Q: The target is steroid delta-isomerase from Burkholderiaceae: MPQGPDSAAMKATLLAYVERFNAGDAEGVAALYADDATVEDPVGTQPIVGKPAILAFYQHATALGARLEVVAPPRGSHGNAAALTFAVHARLEGRPARIDVTDIMTFGDDGKIRSMRAHWGPDDVHFV

The starting antibody Fv, numbered sequentially along each chain: VH: QVQLVQSGAEVKKPGASVKVSCKAFGYTFTDDIIHWVRQAPGQGLEWVGWIDPEDGETRYAQKFQGRVTMTRDTSISTAYMELSRLRSDDTAVYYCARSDVEEDEKSQSWGQGTMVTVSS VL: DIQMTQSPSSVSASVGDRVTIACQASQYIYFFVNWYQQRPGKAPQLLIYKASSLASGVPSRFSGSGSGTDFTLTINSLQPEDFATYYCQQAYGDTSTFGGGTKLEIK

Here is the predicted structure of the unmutated complex.
């Protein structure tokens, strides 16, 4: 049977993800991931594999000055997965924009993120 | 209906400056970002930068940092691009452009272009 | 700045052919790529935005695909008016960059 951290611990990791991202702490975000973790962002694209590539991904995202706003309380589960629903505030083509996202993360027994799948499509991108 | 009308052709000497204007018609000038793009004869498109007419905020391509200044005058719905310390390789057509994004459709309006020739 | 590497630099094709043009970004840009057509002496015209969405009035023989770093423009059943130069543009974040262009010539 797969095991993971308890539901509250997974939620805490999701909130730490937001706080570290908004602080520009790409190394801190990457540290939440397992060494062989994957990031699929958005879902339907080629996954980013392994911590070095994940670090590079977050270094770029945080350098652009995007800000995450949690719009619903994180959700845990009876298993090894948790969900975070948030808005990304960024500039796209110079214009302020909002992207509505739900991340589904899975966790290993060590409490590290094993996979992150970000759910957003072209219709979830809004210019403000 | 939307139209961007640019100032006329310019001939400049190396070391001079040029200021190209772009007057907007048919929409609310402060609603959309104005991009500047240039194209040297026989060459590809090169993004120069953008200005947000609402607050005057700008971003420039790294290549132009320190030589380009984009401004606007909202009272006459006009954007400006000034390029200083001109060199012969700044010879190009300079375009202004805006994107109109409404309800899942996107269109763009481009100015007619302004030829800037830099020669000694 | 994000670099956009466009290939090929030129291609010869006949009316009715299918042509594919590629762009590669120097970093991950999701699907924020535009494609442009430019005829000689004219301003560029937007064909595709967000990698795969057709701009207003663009014929359905044009299509775009890709995400992340690798993107393609496909023209099915070339028409005489399609012989032009094509550019990709990254539209991610605060800045923008064009690819080097692909000149599509009649064979």
């Amino acid at each position: 049977m797969p095991q993971g951290p308890d539901s509250a611990a997974m939620k805490a990791t999701l909130l730490a993800y937001v706080e570290r991202f908004n602080a520009g702490d790409a190394e801190g975000v990457a540290a939440l991931y397992a060494d062989d973790a994957t990031v699929e962002d958005p879902v339907g694209t080629q996954p980013i594999v392994g911590k070095p590539a994940i670090l590079a991904f977050y270094q770029h995202a945080t350098a652009l000055g995007a800000r995450l706003e949690v719009v619903a309380p994180p959700r845990g589960s009876h298993g090894n997965a948790a969900a975070l629903t948030f808005a990304v505030h960024a500039r796209l083509e110079g214009r302020p924009a909002r992207i509505d996202v739900t991340d589904i993360m899975t966790f290993g027994d060590d409490g590290k993120i094993r996979s992150m799948r970000a759910h957003w499509g072209p219709d979830d991108v809004h210019f403000v | 209906q939307v139209q961007l009308v640019q100032s006329g052709a310019e001939v400049k000497k190396p070391g001079a400056s040029v200021k190209v204007s772009c007057k907007a018609f048919g929409y609310t000038f402060t609603d959309d970002i104005i991009h500047w793009v240039r194209q040297a004869p026989g060459q590809g498109l090169e993004w120069v930068g953008w200005i947000d007419p609402e607050d005057g905020e700008t971003r420039y391509a790294q290549k132009f940092q320190g030589r380009v200044t984009m401004t606007r005058d909202t009272s006459i719905s006009t954007a400006y691009m000034e390029l200083s310390r001109l060199r012969s390789d700044d010879t190009a057509v300079y375009y202004c452009a805006r994107s109109d994004v409404e309800e899942d459709e996107k269109s763009q309006s481009w100015g007619q272009g302004t030829m800037v020739t830099v020669s000694s | 700045d994000i670099q956009m590497t466009q290939s090929p630099s030129s291609v010869s094709a006949s009316v009715g052919d299918r042509v594919t043009i590629a762009c590669q970004a120097s970093q991950y840009i999701y699907f924020f790529v535009n494609w442009y057509q430019q005829r000689p002496g004219k301003a560029p015209q937007l064909l595709i935005y967000k990698a795969s969405s057709l701009a207003s009035g663009v014929p359905s023989r044009f299509s775009g695909s890709g995400s992340g770093t690798d993107f393609t423009l496909t023209i099915n059943s070339l028409q005489p008016e399609d012989f032009a130069t094509y550019y990709c543009q990254q539209a991610y974040g605060d800045t923008s960059t064009f690819g080097g262009g692909t000149k599509l010539e009649i064979k």

All structures and effects here come from comparing computed models, not from measurement.

The first mutant has light-chain Q27->L and Y30->F. Q27 hydrogen-bonds to target H60, and Y30 lies against target D41, P42, F57 and W120. Beneficial, detrimental or neutral?

A: Predicted beneficial, and this becomes the parent sequence. L27 touches H60 without the hydrogen bond, and F30 keeps all of tyrosine's neighbours. Both polar groups seem dispensable, though neither change is tested alone.

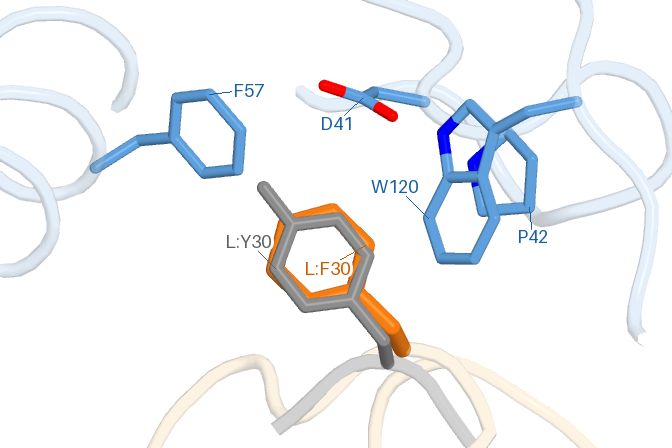
Light-chain Y30->F beside target D41, P42, F57 and W120, with the old side chain gray, the new orange and the target blue. The close-ups each come from a single predicted structure, whose polar contacts are dashed; some don't hold up in repeat predictions, and the text doesn't count them.

Q: Heavy-chain I33 rests on target G94 and R95, while light-chain S96 has no stable contact. True or false: I33->L with S96->T strengthens binding.

A: True, predicted binding improves, and both changes carry forward. L33 keeps the same partners, and T96 gains none. Light-chain G93 adds backbone hydrogen bonds to target R91 and G94, suggesting that this stretch seats better.

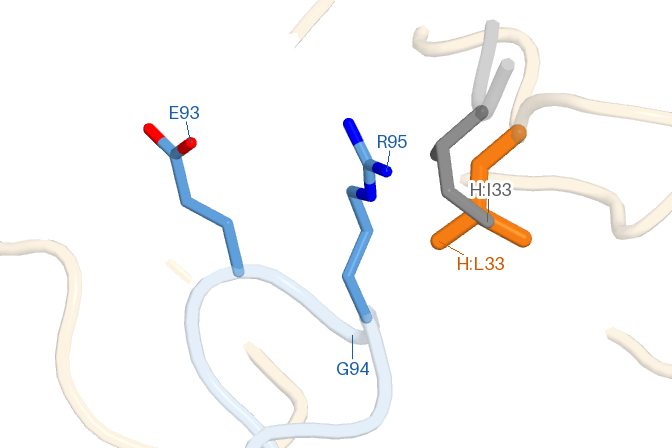
Heavy-chain I33->L near target E93, G94 and R95.

Q: Heavy-chain S99 grazes target E93 and R95, and light-chain L27 touches target H60. Claim: S99->I with L27->Q binds about as well as the parent sequence. True or false?

A: False; modelled binding is far worse. Q27 regains its hydrogen bond, but target E93 loses its bonds to heavy-chain H35 and K106. Bulky isoleucine may disturb that region, despite new salt bridges to target R95.

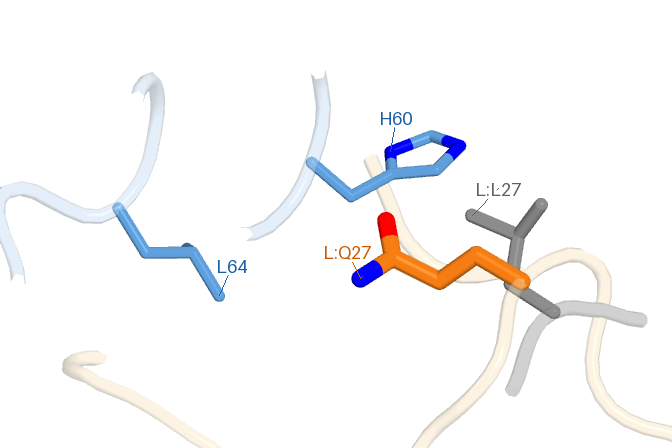
Light-chain L27->Q near target H60 and L64.

Q: How would you label heavy-chain W50->H with light-chain T96->A? W50 covers target G94, and T96 has no lasting partner.

A: Strongly detrimental in the prediction. H50 only brushes G94, and the salt bridge from heavy-chain E57 to target R91 disappears. Glycine leaves the backbone exposed, which probably suits tryptophan's broad ring.

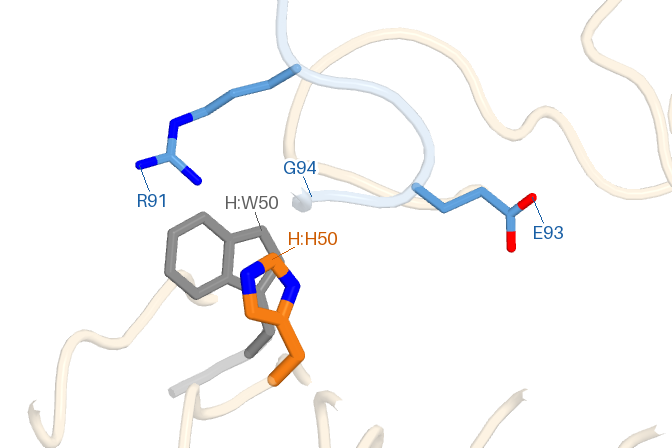
Heavy-chain W50->H near target R91, E93 and G94.

Q: Light-chain A91 touches target E93 and bonds to its backbone, while light-chain Y92 meets target H60, L64 and L92. True or false: A91->G with Y92->F strengthens binding.

A: False; predicted binding is essentially unchanged, so the parent sequence stays. G91 keeps the backbone bond, and F92 keeps both leucines but loses H60. The methyl and hydroxyl apparently add little.

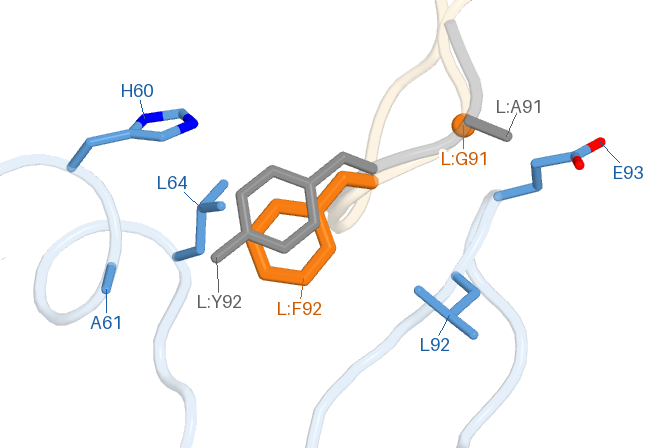
Light-chain Y92->F and A91->G near target H60, A61, L64, L92 and E93.

Q: Heavy-chain L33 contacts target G94 and R95, and light-chain A91 contacts target E93. Claim: L33->I with A91->S leaves binding about equal.

A: False; the mutant is predicted to bind worse. Both positions keep their partners, so their contacts don't explain it, although light-chain F32 loses target I99.

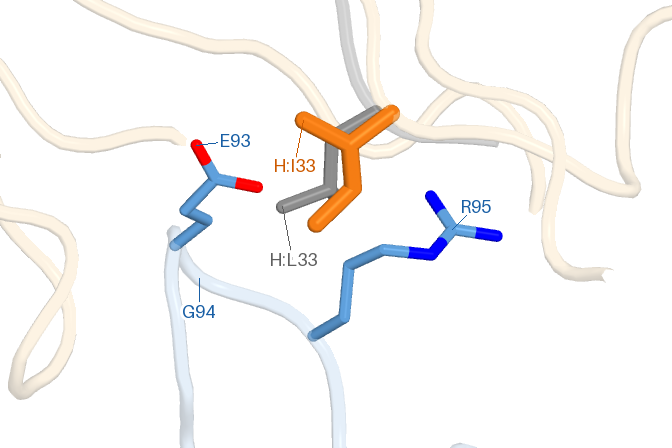
Heavy-chain L33->I near target E93, G94 and R95.

Q: Which label fits light-chain Y28->L with F30->R? Y28 hydrogen-bonds to target T45 and the D41 backbone and touches I48 and F57. F30 sits among target D41, P42, F57 and W120.

A: Detrimental, by a large predicted margin. L28 retains only I48, while R30 forms a salt bridge with D41. That charge pair apparently cannot replace two aromatic rings and tyrosine's hydrogen bonds.

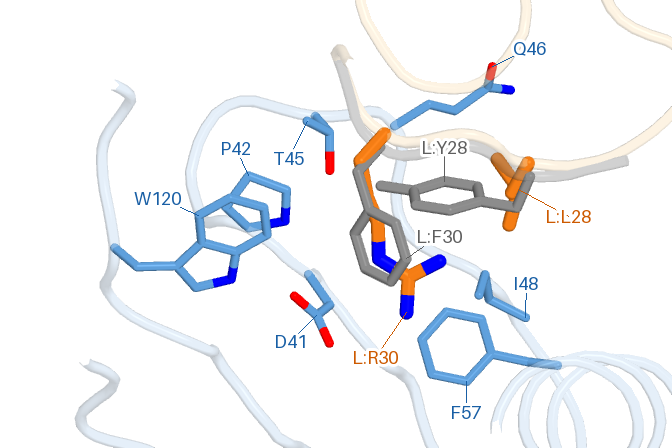
Light-chain F30->R and Y28->L near target D41, P42, T45, I48, F57 and W120.

Q: Heavy-chain W50 lies over target G94, and light-chain F30 occupies the patch around target F57 and W120. True or false: W50->N with F30->V strengthens binding.

A: False; computed binding is far weaker. No reliable bound arrangement emerges, so the new contacts are unknown. Shrinking both aromatics plausibly removes too much contact surface.

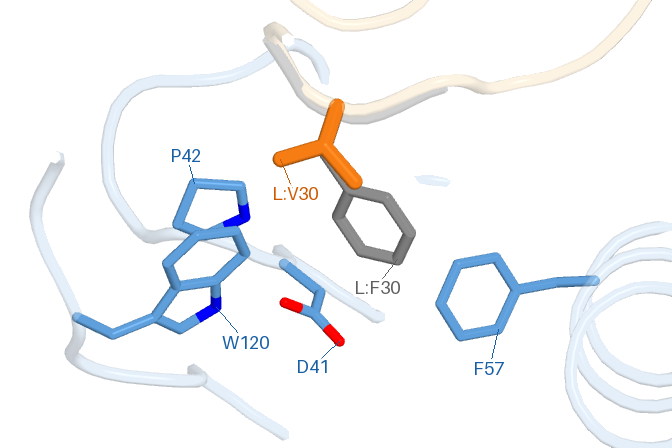
Light-chain F30->V with target D41, P42, F57 and W120.

Q: Light-chain L27 leans on target H60, and light-chain F30 on that same aromatic patch. Claim: L27->N with F30->M binds about like the parent sequence.

A: False; it is expected to bind far worse. N27 still touches H60, but M30 loses target D41, and light-chain F32 loses target I99 and V125. Flexible methionine may brace the loop less well than a ring.

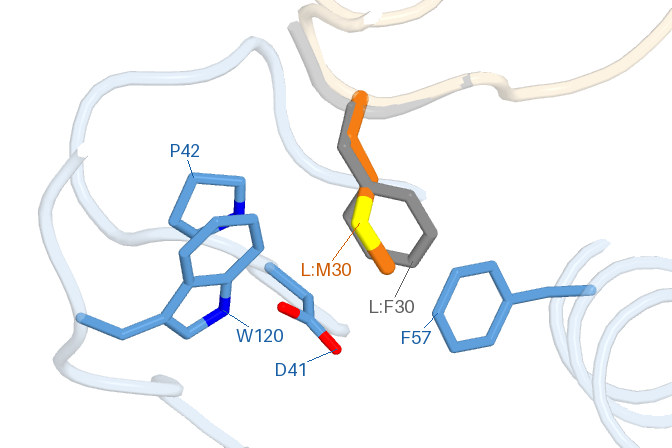
Light-chain F30->M near target D41, P42, F57 and W120.

Q: Light-chain L27 meets target H60, and light-chain Y28 bonds to target D41 and T45. Is L27->R with Y28->D beneficial, detrimental or neutral?

A: Predicted to be very detrimental. R27 hydrogen-bonds to H60, but D28 holds no steady contact. Aspartate is probably too short, and target D41 may repel it.

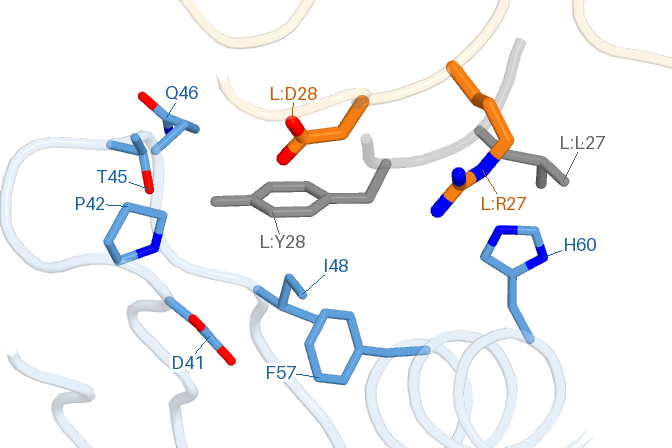
Light-chain Y28->D and L27->R near target D41, T45, I48, F57 and H60.

Q: Heavy-chain D32 forms a salt bridge with target R95, and light-chain A91 adjoins target E93. True or false: D32->H with A91->S strengthens binding.

A: False; modelled binding weakens. S91 keeps alanine's contacts, but H32 loses the bridge, and target E93 loses heavy-chain H35 and K106. Lost charge pairing may contribute, though serine could share the blame.

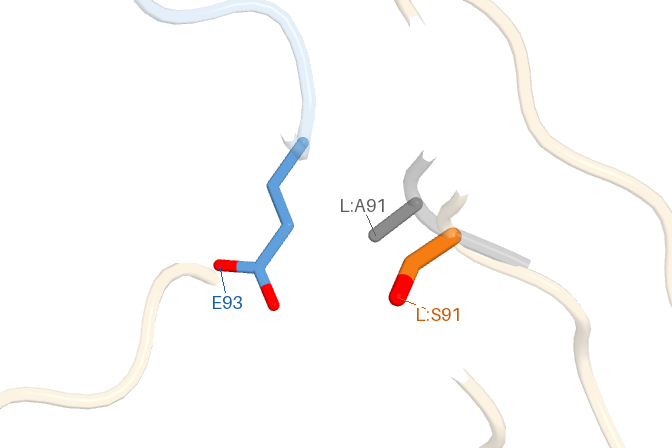
Light-chain A91->S beside target E93.

Q: Neither heavy-chain S107 nor light-chain S53 steadily touches the target. Claim: S107->T with S53->I leaves binding about equal.

A: False; the mutant is predicted to bind better and becomes the parent sequence. T107 still has no stable contact, and I53 just grazes target P122. Such slight contact doesn't explain the gain.

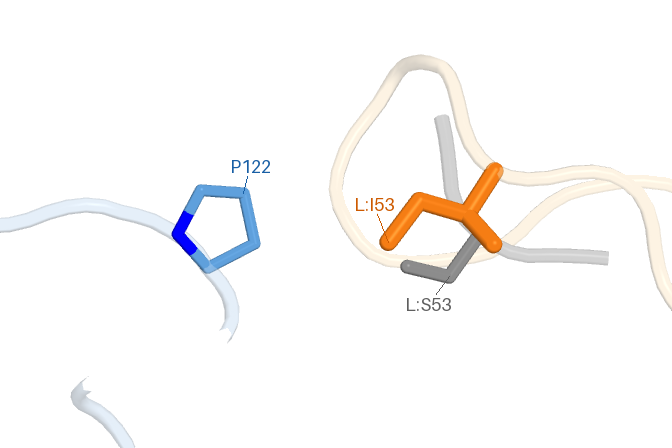
Light-chain S53->I beside target P122.

Q: Choose a label for heavy-chain E103->T with light-chain A91->Q. E103 rests against target H126, and A91 against target E93.

A: Strongly detrimental, as modelled. T103 loses H126, and light-chain D94 loses its salt bridge to target R91. Q91 keeps alanine's contacts, but its bulk may crowd the site.

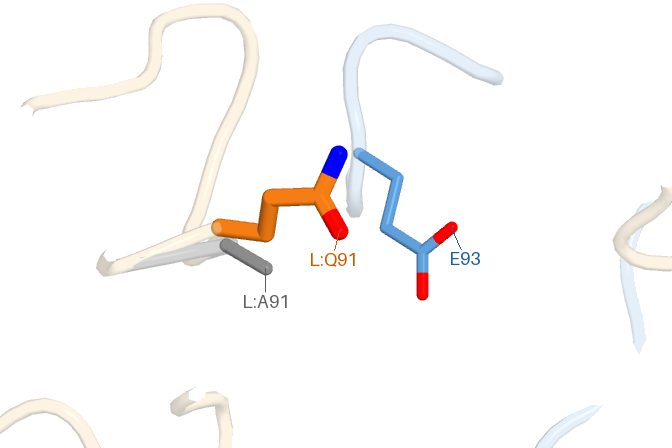
Light-chain A91->Q beside target E93.

Q: Heavy-chain K106 forms a salt bridge with target E93, which light-chain A91 also touches. True or false: K106->V with A91->Q strengthens binding.

A: False; predicted binding is much weaker. Q91 still meets E93, but valine cannot pair with its charge. The lost bridge probably matters, although both glutamine mutants fare badly, so either change could be responsible.

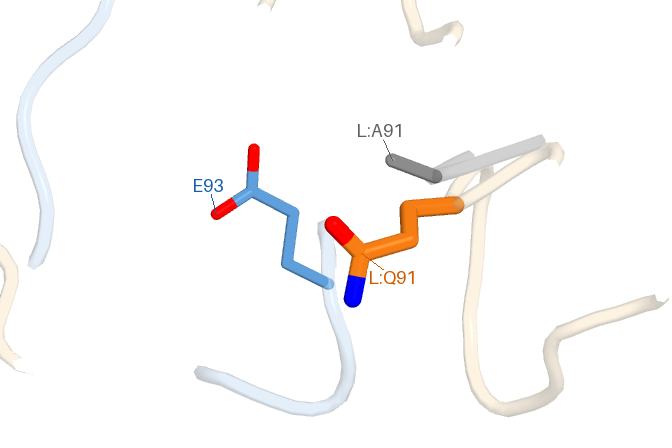
Light-chain A91->Q with target E93.

Q: Heavy-chain V101 skims target R95, while light-chain Y28 engages target D41, T45, I48 and F57. Claim: V101->I with Y28->R binds about as well as the parent sequence.

A: False; computed binding is worse. I101 reaches target F127. R28 keeps I48 and bonds to the target's Q46 backbone but loses the other partners, suggesting again that tyrosine fits better.

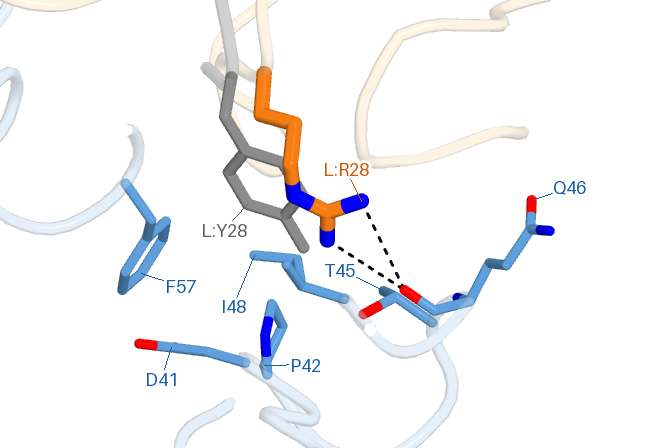
Light-chain Y28->R near target D41, T45, Q46, I48 and F57.

Q: Heavy-chain L33 lies along target G94 and R95, and light-chain A91 beside target E93. Is L33->D with A91->S beneficial, detrimental or neutral?

A: Heavily detrimental in the prediction. S91 preserves its contacts, but D33 scarcely reaches target E93 and R95. This fares worse than serine paired with isoleucine did, suggesting that heavy-chain position 33 needs nonpolar bulk.

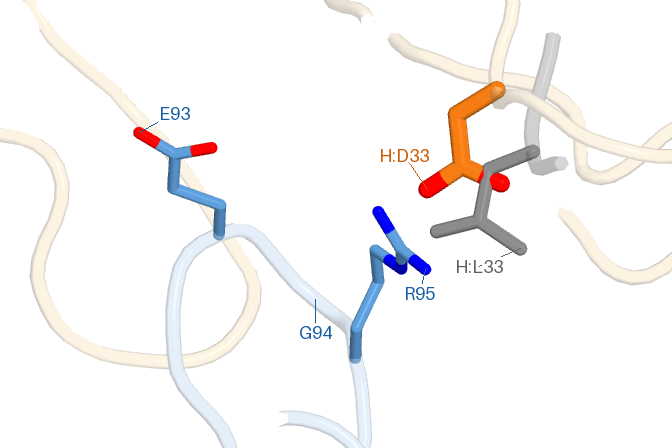
Heavy-chain L33->D near target E93, G94 and R95.

Q: Which design is best overall?

A: The one with heavy-chain I33->L and S107->T plus light-chain Q27->L, Y30->F, S53->I and S96->T, predicted to bind far better than the start: VH: QVQLVQSGAEVKKPGASVKVSCKAFGYTFTDDLIHWVRQAPGQGLEWVGWIDPEDGETRYAQKFQGRVTMTRDTSISTAYMELSRLRSDDTAVYYCARSDVEEDEKTQSWGQGTMVTVSS VL: DIQMTQSPSSVSASVGDRVTIACQASLYIFFFVNWYQQRPGKAPQLLIYKASILASGVPSRFSGSGSGTDFTLTINSLQPEDFATYYCQQAYGDTTTFGGGTKLEIK

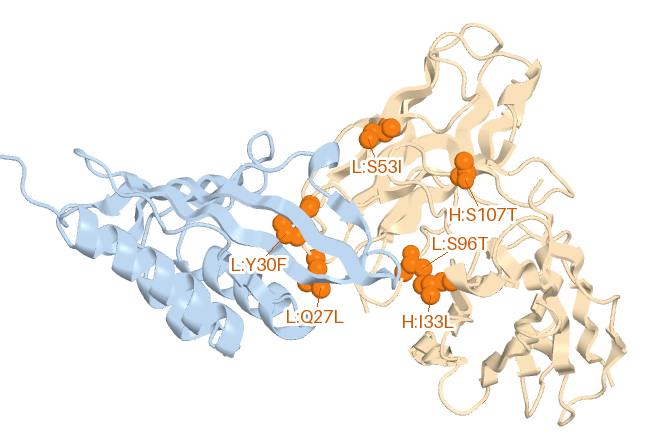
The whole final complex, with the target pale blue, the binder pale orange and changed side chains as orange spheres.

Q: What does this target want from a binder?

A: The predictions favor light-chain aromatics: Y28 bonding to target D41 and T45, F30 against target P42, F57 and W120, and F31 and F32 also meeting W120. Light-chain position 92 appears to accept tyrosine or phenylalanine against target L64 and L92.

Along target R91 to R95, they favor nonpolar heavy-chain L33 and W50 over G94, with backbone hydrogen bonds from light-chain A91 and G93. Complementary charges surround these: heavy-chain K106 for target E93, and heavy-chain E57 and light-chain D94 for target R91.

Because the changes come in pairs, individual preferences remain inferences. Still, the predictions argue against removing the rings at light-chain 28 and 30 or heavy-chain 50, enlarging light-chain 91 or heavy-chain 99, putting an acid at heavy-chain 33, and leaving target E93 without a positive partner.